# Mutating a minibinder against a bacterial flavin reductase

The binder covers a patch of a bacterial flavin reductase made up of an exposed β-strand edge, the largely nonpolar surface beside it, and surrounding loops that carry several charged side chains. The binder has 69 residues, with one strand near its N-terminus followed by three helices. All structures and binding outcomes described here come from a computational model, and none is measured.

Target sequence: MGCFATGITIVTAIDGQGVPVGLTANSFTSVSLDPPLLLVCIANGAGTAPVLRSAERFGVNVLQIGQQPASNRFAGKGEDRFAATAWAPGETGVPLLDGSLVSFECTRHAVHEAGDHFILVGNVVRAQFEPRRDPLLYFRGKYRRLHFA

Starting binder: DPSHTITIDLRNDGRLAFLALLMFLFFQYGLPDAHDFFRSALAGLSPEEREEFFRHFREFMRRRFEEDQ

In silico complex, binder last:
């Protein structure tokens, strides 16, 4: 178990003033096919946590290898990291990060408190997938990429 | 290159394409780990649904590994 690499996501939303917010999180988890549900875990101590906890719609952007700088920017404090990151609103209006491996657009299904995190469950309404991208991975405290040789 | 981008719309009955995407991510990259989810979901598919699922999965593989035109 201790040798598995994990994926990295950035969870995005629009706040009550129309401003994009986002936060680097661990990989997502598949929950259900019908309805199509996924979850992500959000640290309660993150500055964007209150917005994500109450957001009616949110994006889950699974990062590709070239998005390590975005992963670092959205793991830090502050809500203005979108200035340095290419993004566009999806069909639902949620921010989607350009060129991500997968971007999911979700409506809020549920929030569950879980210690120092909350579980944000989303009903997936749309996905955009870049099959030629390789995932950004995190392993033993370092960013990694897959090697296919 | 936008010609390789795949869009799945769950409001237009994209459920099997979504399952194919999740299975592709899992088998190609190990993301996310959900063995029980996949076993249960696959077991519930009709023969027609399984065929649709595999059509999507093959298309994802094609776009991943094949050259344009």

At the outset, the binder's strand pairs with the target backbone at Val125, Ala127 and Phe129. Its first helix lies across target Pro36, Val102 and Phe104, and its C-terminal end meets the target loop from Pro131 to Asp134.

Every mutation is in the binder. Each trial is built on and compared with the reference, the best design so far, and its mutations carry forward only if the variant becomes the new reference.

## Trial 1: His4Tyr/Ile6Leu/Arg15Val/Glu66Tyr

His4Tyr/Ile6Leu/Arg15Val/Glu66Tyr is a poorer predicted binder than the starting design. Tyr4, Leu6 and Val15 keep their predecessors' contacts. In the binder's tail, however, Tyr66 loses a backbone hydrogen bond to target Arg132, and Asp68 loses its salt bridge to the same residue. A looser tail may be responsible, though no mutation is tested alone.

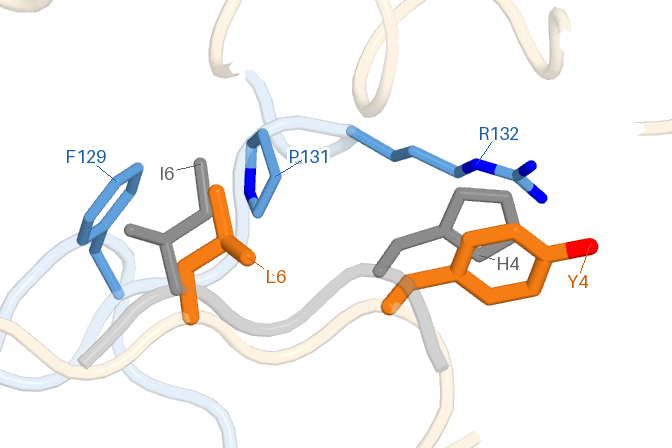
Ile6Leu and His4Tyr near target Phe129, Pro131 and Arg132, with old side chains gray, new ones orange and target residues blue. The close-ups each come from a single predicted structure, whose polar contacts are dashed; some don't hold up in repeat predictions, and the text doesn't count them.

## Trial 2: Arg63Lys

Arg63Lys is predicted to be neutral, and the reference stands. In the third helix, lysine packs against target Pro131 and makes a backbone hydrogen bond to Arg132, just as arginine does. Neither contact appears to need the guanidinium group.

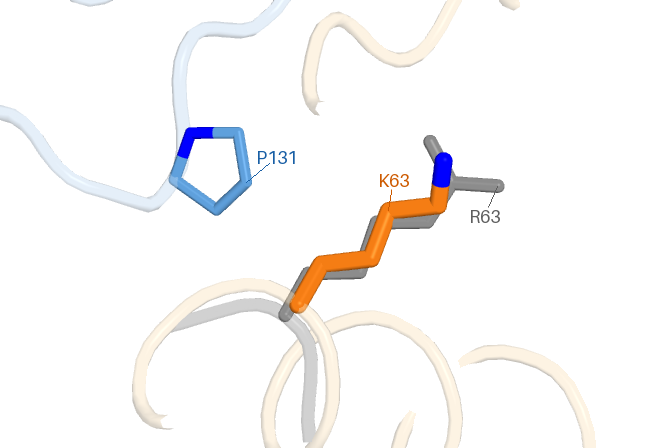
Arg63Lys beside target Pro131.

## Trial 3: Asp33Glu

Asp33Glu is predicted to be beneficial and becomes the reference. Aspartate at this position in the second helix has no stable target contact. Glutamate hydrogen-bonds to target Ser27, packs against Phe28 and forms a backbone hydrogen bond with Ser30. Its extra methylene probably supplies the reach, with the charge unchanged.

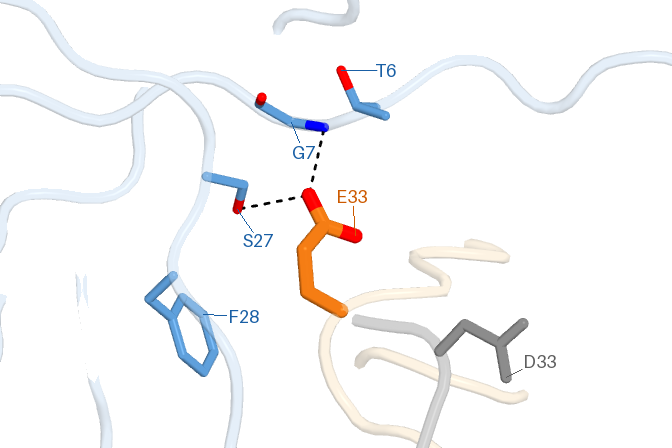
Asp33Glu with target Thr6, Gly7, Ser27 and Phe28.

## Trial 4: Leu21Lys/Phe24Val/Glu33Tyr/Phe37Leu

Leu21Lys/Phe24Val/Glu33Tyr/Phe37Leu is a far poorer predicted binder. The model cannot place it reliably, so only the old contacts offer clues. Binder Leu21 rests on target Val102, Phe104 and Phe129, a greasy site where lysine's charge would be costly. The variant also shrinks Phe24, which covers target Phe129, and replaces both the newly engaged Glu33 and Phe37, which touches target Ser32.

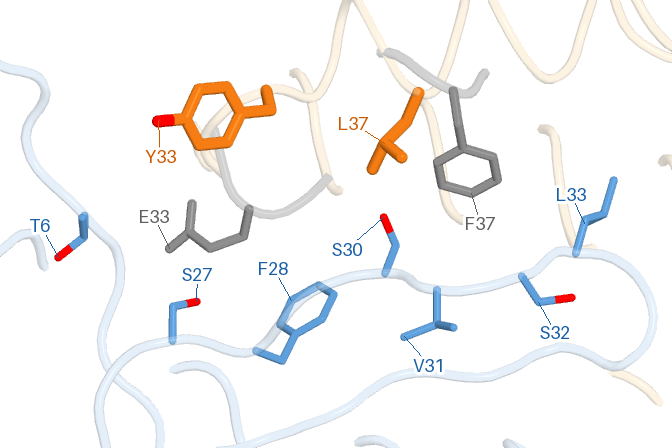
Phe37Leu and Glu33Tyr, with the variant laid onto the earlier design's pose, near target Ser27, Phe28, Ser30, Ser32 and Leu33.

## Trial 5: Ile6Met/Arg11Gln/Pro32Val/Arg63Leu

Ile6Met/Arg11Gln/Pro32Val/Arg63Leu is predicted to be harmful. Met6 preserves the strand pairing, Leu63 still touches target Pro131, and position 32 has little contact before or after. The clearest change follows the strand, where uncharged Gln11 cannot keep arginine's salt bridge to target Glu91. That loss may contribute, although the bridge also disappears in trial 2 without predicted harm.

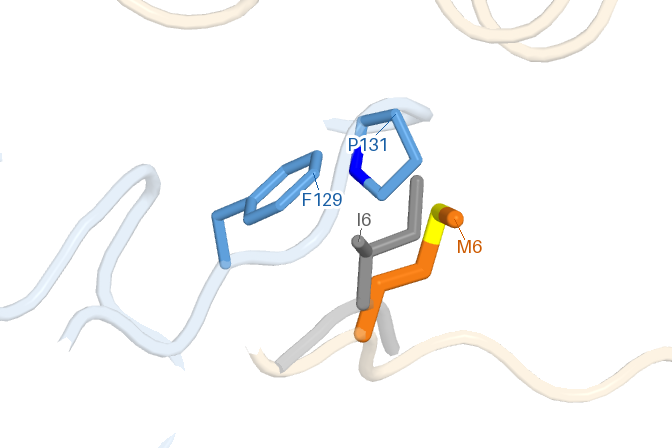
Ile6Met against target Phe129 and Pro131.

## Trial 6: Arg64Ala

Arg64Ala alone makes a poorer predicted binder. From the third helix, arginine hydrogen-bonds to the target backbone at Pro131 and Arg133 and forms a salt bridge with Asp134. Alanine retains only the packing on Pro131. This loop appears to suit a long, positively charged hydrogen-bond donor.

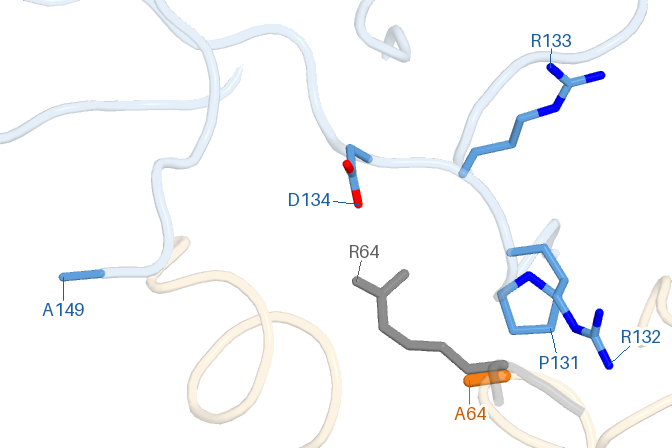
Arg64Ala beside the target loop from Pro131 to Asp134.

## Trial 7: Leu10Thr/Tyr29Ile/Ala34Glu/Phe60Asn

Leu10Thr/Tyr29Ile/Ala34Glu/Phe60Asn is predicted to be deleterious. New hydrogen bonds do form, from Thr10 to the target backbone at Val124 and Val125, and from Glu34 to target Ser30. Ile29 gives up tyrosine's hydrogen bonds to the Pro131 and Arg133 backbone of the target and shifts toward its Gly7 and Leu137. Thr10 and Asn60, the latter against target Phe129, put polar groups on nonpolar surface, which may outweigh the gains.

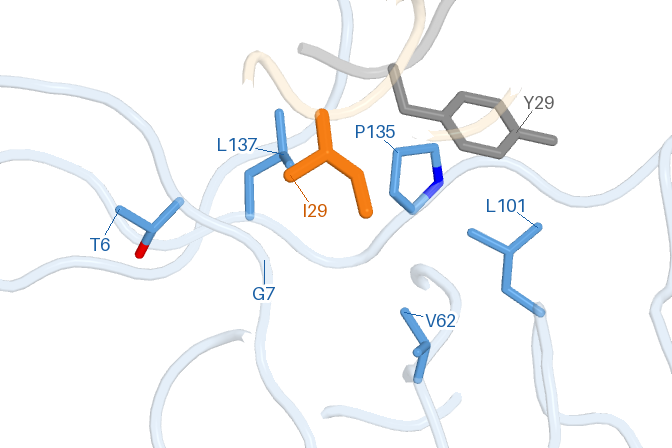
Tyr29Ile, with the old binder laid onto the new pose, among target Gly7, Leu101, Pro135 and Leu137.

## Trial 8: Leu10Ala

Leu10Ala is predicted to be harmful. Just past the binder's strand, leucine packs against target Pro36, Val124 and Val125. Alanine keeps the backbone hydrogen bond to Val125 but packs only on Val124. Backbone pairing evidently needs support here from a sizable nonpolar side chain.

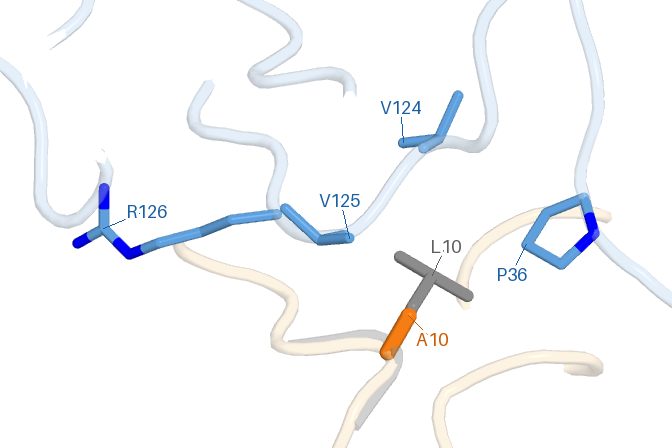
Leu10Ala with target Pro36, Val124, Val125 and Arg126.

## Trial 9: Glu33Ile/Phe37Trp/Arg64Gln/Glu66Asp

Glu33Ile/Phe37Trp/Arg64Gln/Glu66Asp gives a much poorer predicted binder. Trp37 spreads over target Ser30 to Leu33, and Asp66 only grazes target Arg132, as glutamate does. Ile33 loses the hydrogen bonds to target Ser27 and Ser30, while Gln64 loses arginine's bonds and salt bridge. The added packing apparently cannot replace these polar links, consistent with trials 3 and 6.

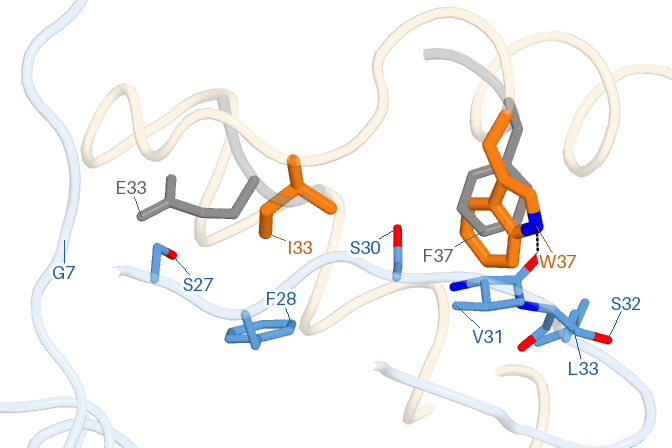
Phe37Trp and Glu33Ile along target Ser27, Phe28 and Ser30 to Leu33.

## Trial 10: Ile6Val/Thr7Ile/Gln28Leu/Tyr29Phe

Ile6Val/Thr7Ile/Gln28Leu/Tyr29Phe is a better predicted binder and takes over as the reference. On the strand, Val6 holds the existing contacts and Ile7 adds target Gln128 to its packing on Arg126. At the end of the first helix, Leu28 reaches target Leu101 and Pro135, where glutamine has no lasting contact. Phe29 loses tyrosine's hydrogen bonds but settles among target Gly7, Val62, Leu101, Pro135 and Leu137. Fuller nonpolar coverage is a plausible explanation, with the credit belonging to the set.

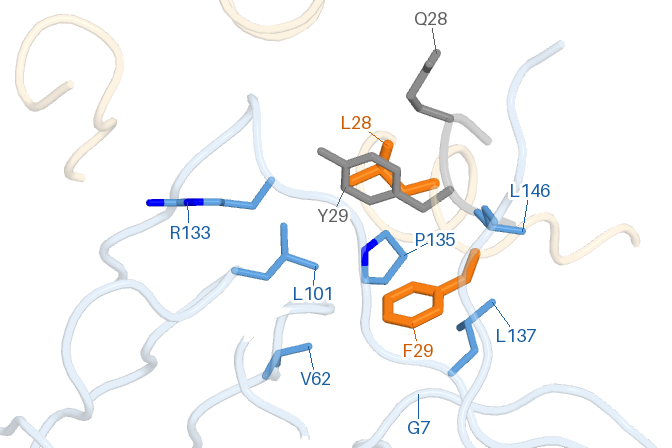
Tyr29Phe and Gln28Leu among target Gly7, Val62, Leu101, Pro135 and Leu137.

## Trial 11: His4Tyr/Leu31Asn/Ala41Glu/Arg63Lys

His4Tyr/Leu31Asn/Ala41Glu/Arg63Lys is predicted to be helpful, and all four mutations enter the reference. Tyr4 packs on target Arg132 without histidine's hydrogen bond, and Lys63 keeps arginine's contacts. Position 31 stays off the target, while Glu41 merely brushes target Leu33. These contacts do not explain the gain.

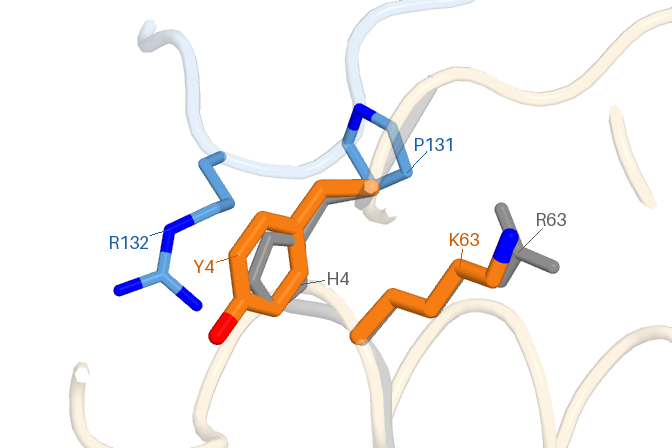
His4Tyr and Arg63Lys near target Pro131 and Arg132.

## Trial 12: Ile8Leu/Met23Leu/Phe26Ala/Pro32Gly

Ile8Leu/Met23Leu/Phe26Ala/Pro32Gly is predicted to be harmless but brings no gain, so it is set aside. Leu8 keeps the backbone hydrogen bond to target Ala127. Positions 23 and 26 have little or no target contact to lose, and Gly32 gives up only proline's packing on target Phe4, which seems dispensable.

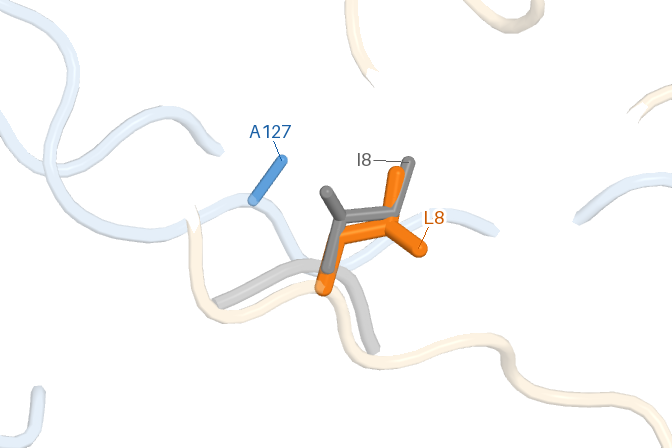
Ile8Leu next to target Ala127.

## Trial 13: Arg11Trp/Leu28Tyr/Glu41Met/Arg64Gln

Arg11Trp/Leu28Tyr/Glu41Met/Arg64Gln is predicted to be strongly deleterious. Trp11 loses the salt bridge to target Glu91. Gln64 still hydrogen-bonds to the target's loop backbone but loses the bridge to Asp134. Tyr28 moves off target Leu101 toward Leu146 and Phe148, and Met41 gains packing on target Leu33. Removing both charge pairs probably contributes to the decline.

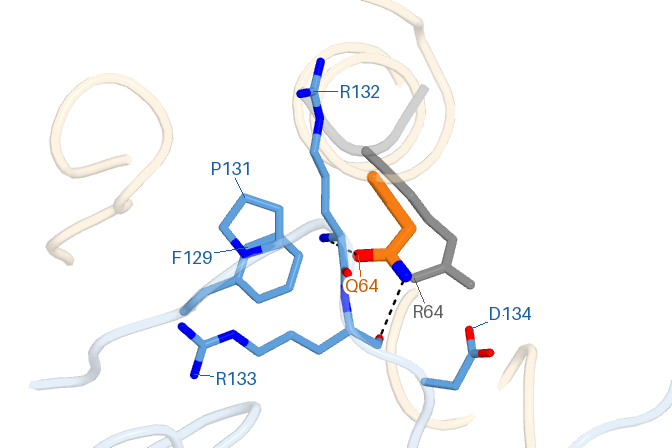
Arg64Gln with target Phe129 and Pro131 to Asp134.

## Trial 14: Ile8Ala/Leu19Tyr/Phe24Glu/Phe29Leu

With Ile8Ala/Leu19Tyr/Phe24Glu/Phe29Leu, the design becomes a far poorer predicted binder. Ala8 keeps its strand pairing, and Tyr19 adds a hydrogen bond to the backbone of target Leu33. But Glu24 sets a carboxylate against target Phe129 and loses Pro131, while Leu29 keeps target Pro135 and loses Gly7 and Leu137. Stripping two aromatic rings from the first helix likely leaves this nonpolar surface poorly covered.

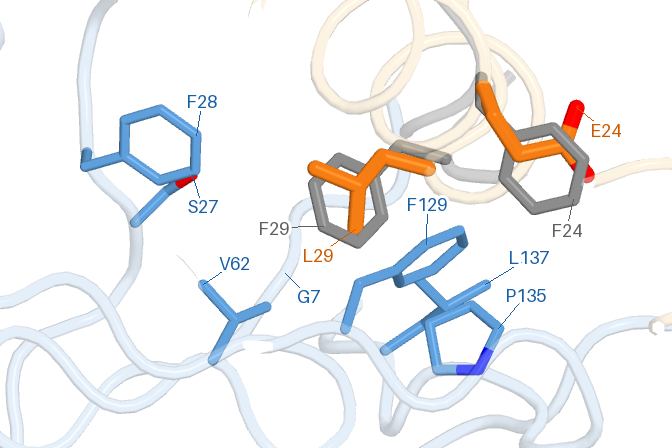
Phe29Leu and Phe24Glu with target Gly7, Phe129, Pro135 and Leu137.

## Trial 15: Pro2Ser

Pro2Ser is predicted to be neutral and is not kept. Neither residue makes a persistent target contact from this spot at the binder's N-terminus, which fits the unchanged prediction.

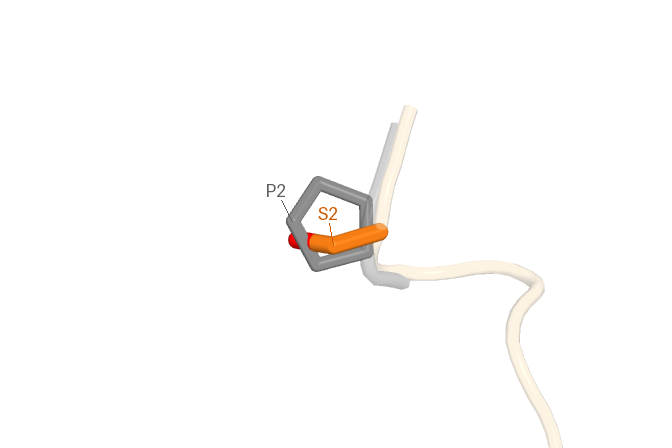
Pro2Ser, with no target residue close enough to be drawn.

## Trial 16: Ile7Leu/Ile8Tyr/Leu28Trp/Gly30Leu

Ile7Leu/Ile8Tyr/Leu28Trp/Gly30Leu is predicted to be very harmful. Leu7 loses target Arg126, although Tyr8 maintains the backbone pairing. Trp28 leaves target Leu101 and Pro135 and only skims Leu146 and Phe148, so it may be too bulky for leucine's site. Leu30 scarcely reaches target Phe4, and replacing glycine could strain the turn between the first two helices.

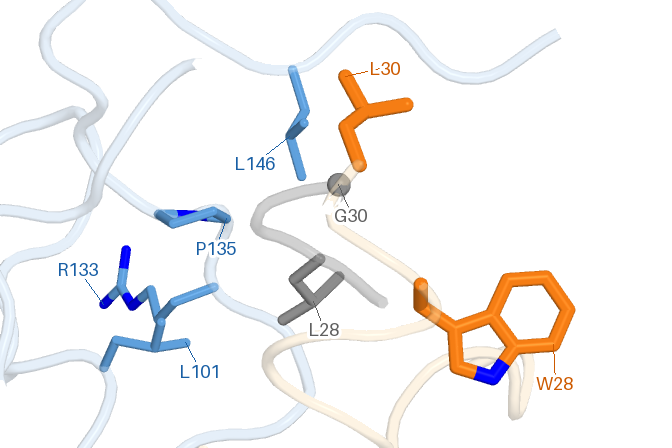
Leu28Trp and Gly30Leu near target Leu101, Arg133, Pro135 and Leu146.

## Trial 17: Tyr4Leu/Ile7Tyr/Leu10Pro/Phe18Leu

Tyr4Leu/Ile7Tyr/Leu10Pro/Phe18Leu yields a much poorer predicted binder. Leu4 and Tyr7 keep the same packing partners. So does Pro10, but proline has no amide hydrogen, and the backbone bond to target Val125 disappears. In the first helix, Leu18 retains target Val124 while losing Pro36 and Phe104. Together these changes probably weaken one end of the interface.

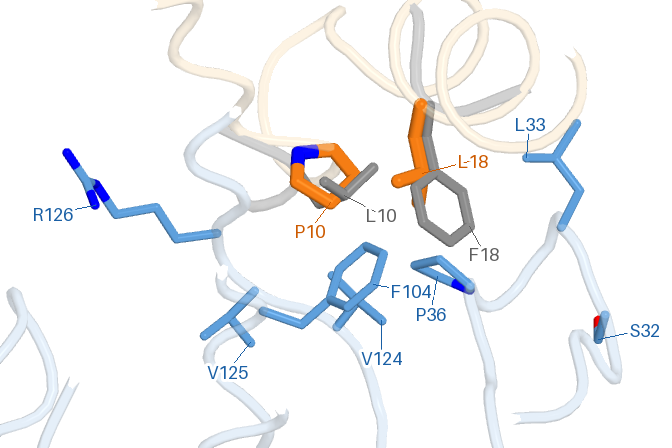
Leu10Pro and Phe18Leu around target Pro36, Phe104, Val124 and Val125.

## Trial 18: Phe18Leu/Leu19Arg/Pro32Arg/Glu41Phe

Phe18Leu/Leu19Arg/Pro32Arg/Glu41Phe is predicted to be deleterious. Arg19 gains a salt bridge to target Asp34 and a hydrogen bond to the Leu33 backbone, and Phe41 packs on that same leucine. Arg32 makes no lasting contact. Leu18 again falls short of target Phe104, and binder Leu10 slips off target Val124. The new peripheral contacts seem not to compensate for thinner central packing.

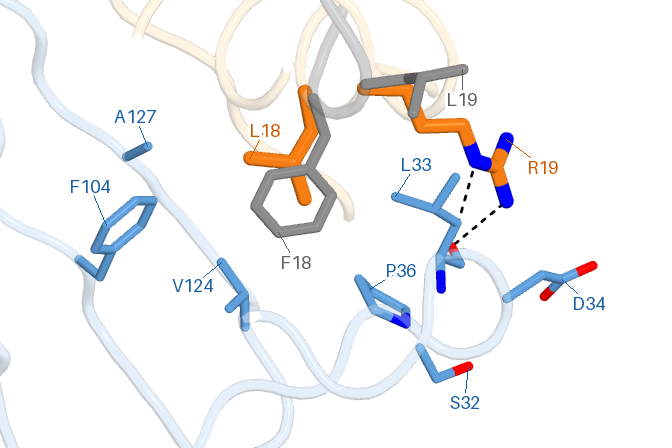
Phe18Leu and Leu19Arg with target Leu33, Asp34, Pro36, Phe104 and Val124.

## Trial 19: Val6Asn/Phe18Leu/Phe26Thr/Arg64Leu

Val6Asn/Phe18Leu/Phe26Thr/Arg64Leu is a far poorer predicted binder. Asn6 stays paired with target Phe129 but loses Pro131, and neighboring binder Thr5 lets go of target Gln128 and Glu130. Leu18 misses target Phe104, while Thr26 has little contact to lose. Leu64 trades arginine's polar network for packing on target Phe148. The damage likely adds up across several sites.

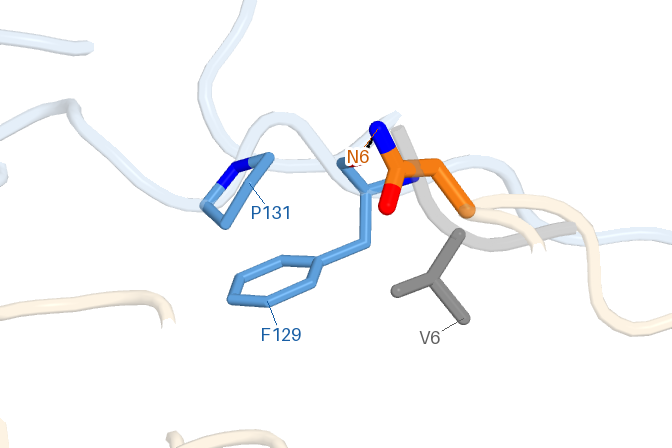
Val6Asn beside target Phe129 and Pro131.

## The final design

The best design is the reference from trial 11, a far better predicted binder than the start, with a confidently modelled interface. It carries His4Tyr/Ile6Val/Thr7Ile/Gln28Leu/Tyr29Phe/Leu31Asn/Asp33Glu/Ala41Glu/Arg63Lys.

Final binder: DPSYTVIIDLRNDGRLAFLALLMFLFFLFGNPEAHDFFRSELAGLSPEEREEFFRHFREFMRKRFEEDQ

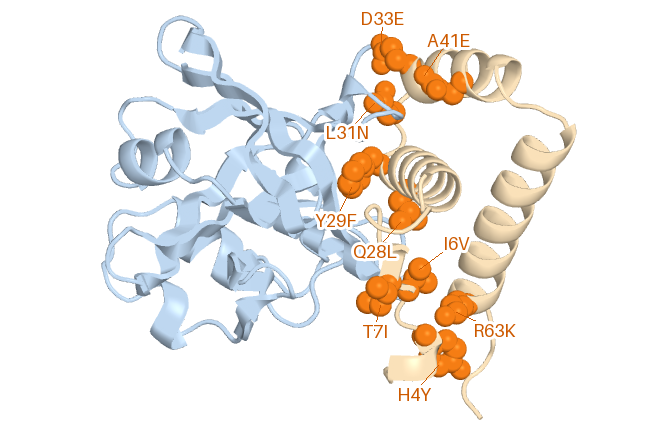
The whole final complex, with the target pale blue, the binder pale orange and side chains that differ from the start as orange spheres.

## What this target wants from a binder

The predictions favor a strand whose positions 6, 8 and 10 pair with the backbone of target Phe129, Ala127 and Val125. Nonpolar side chains suit this stretch, with β-branched residues at 6 and 7, isoleucine or leucine at 8, and leucine at 10.

They also favor a continuous hydrophobic face on the first helix. Binder Phe18 covers target Pro36, Phe104 and Val124. Binder Leu21, Phe24 and Leu25 cover the area around target Val102 and Phe129, while Leu28 and Phe29 cover target Leu101, Pro135 and Leu137. Support for these choices comes from contacts and combined mutations.

At the rim, single mutations support arginine at 64, facing target Asp134 and the nearby backbone, and glutamate over aspartate at 33, although Glu33's contacts do not persist in the final model. Binder Arg11 pairs with target Glu91, and Asp68 with target Arg132. Position 63 accepts lysine or arginine, and positions 2, 23, 26 and 32 appear tolerant.

The predictions argue against shrinking Leu10 or removing Arg64. Less directly, they disfavor proline at 10, leucine at 18, charges at 21 or 24, and large aromatics at 28. Extra contacts at the edge are not expected to make up for losing the central packing or its polar anchors.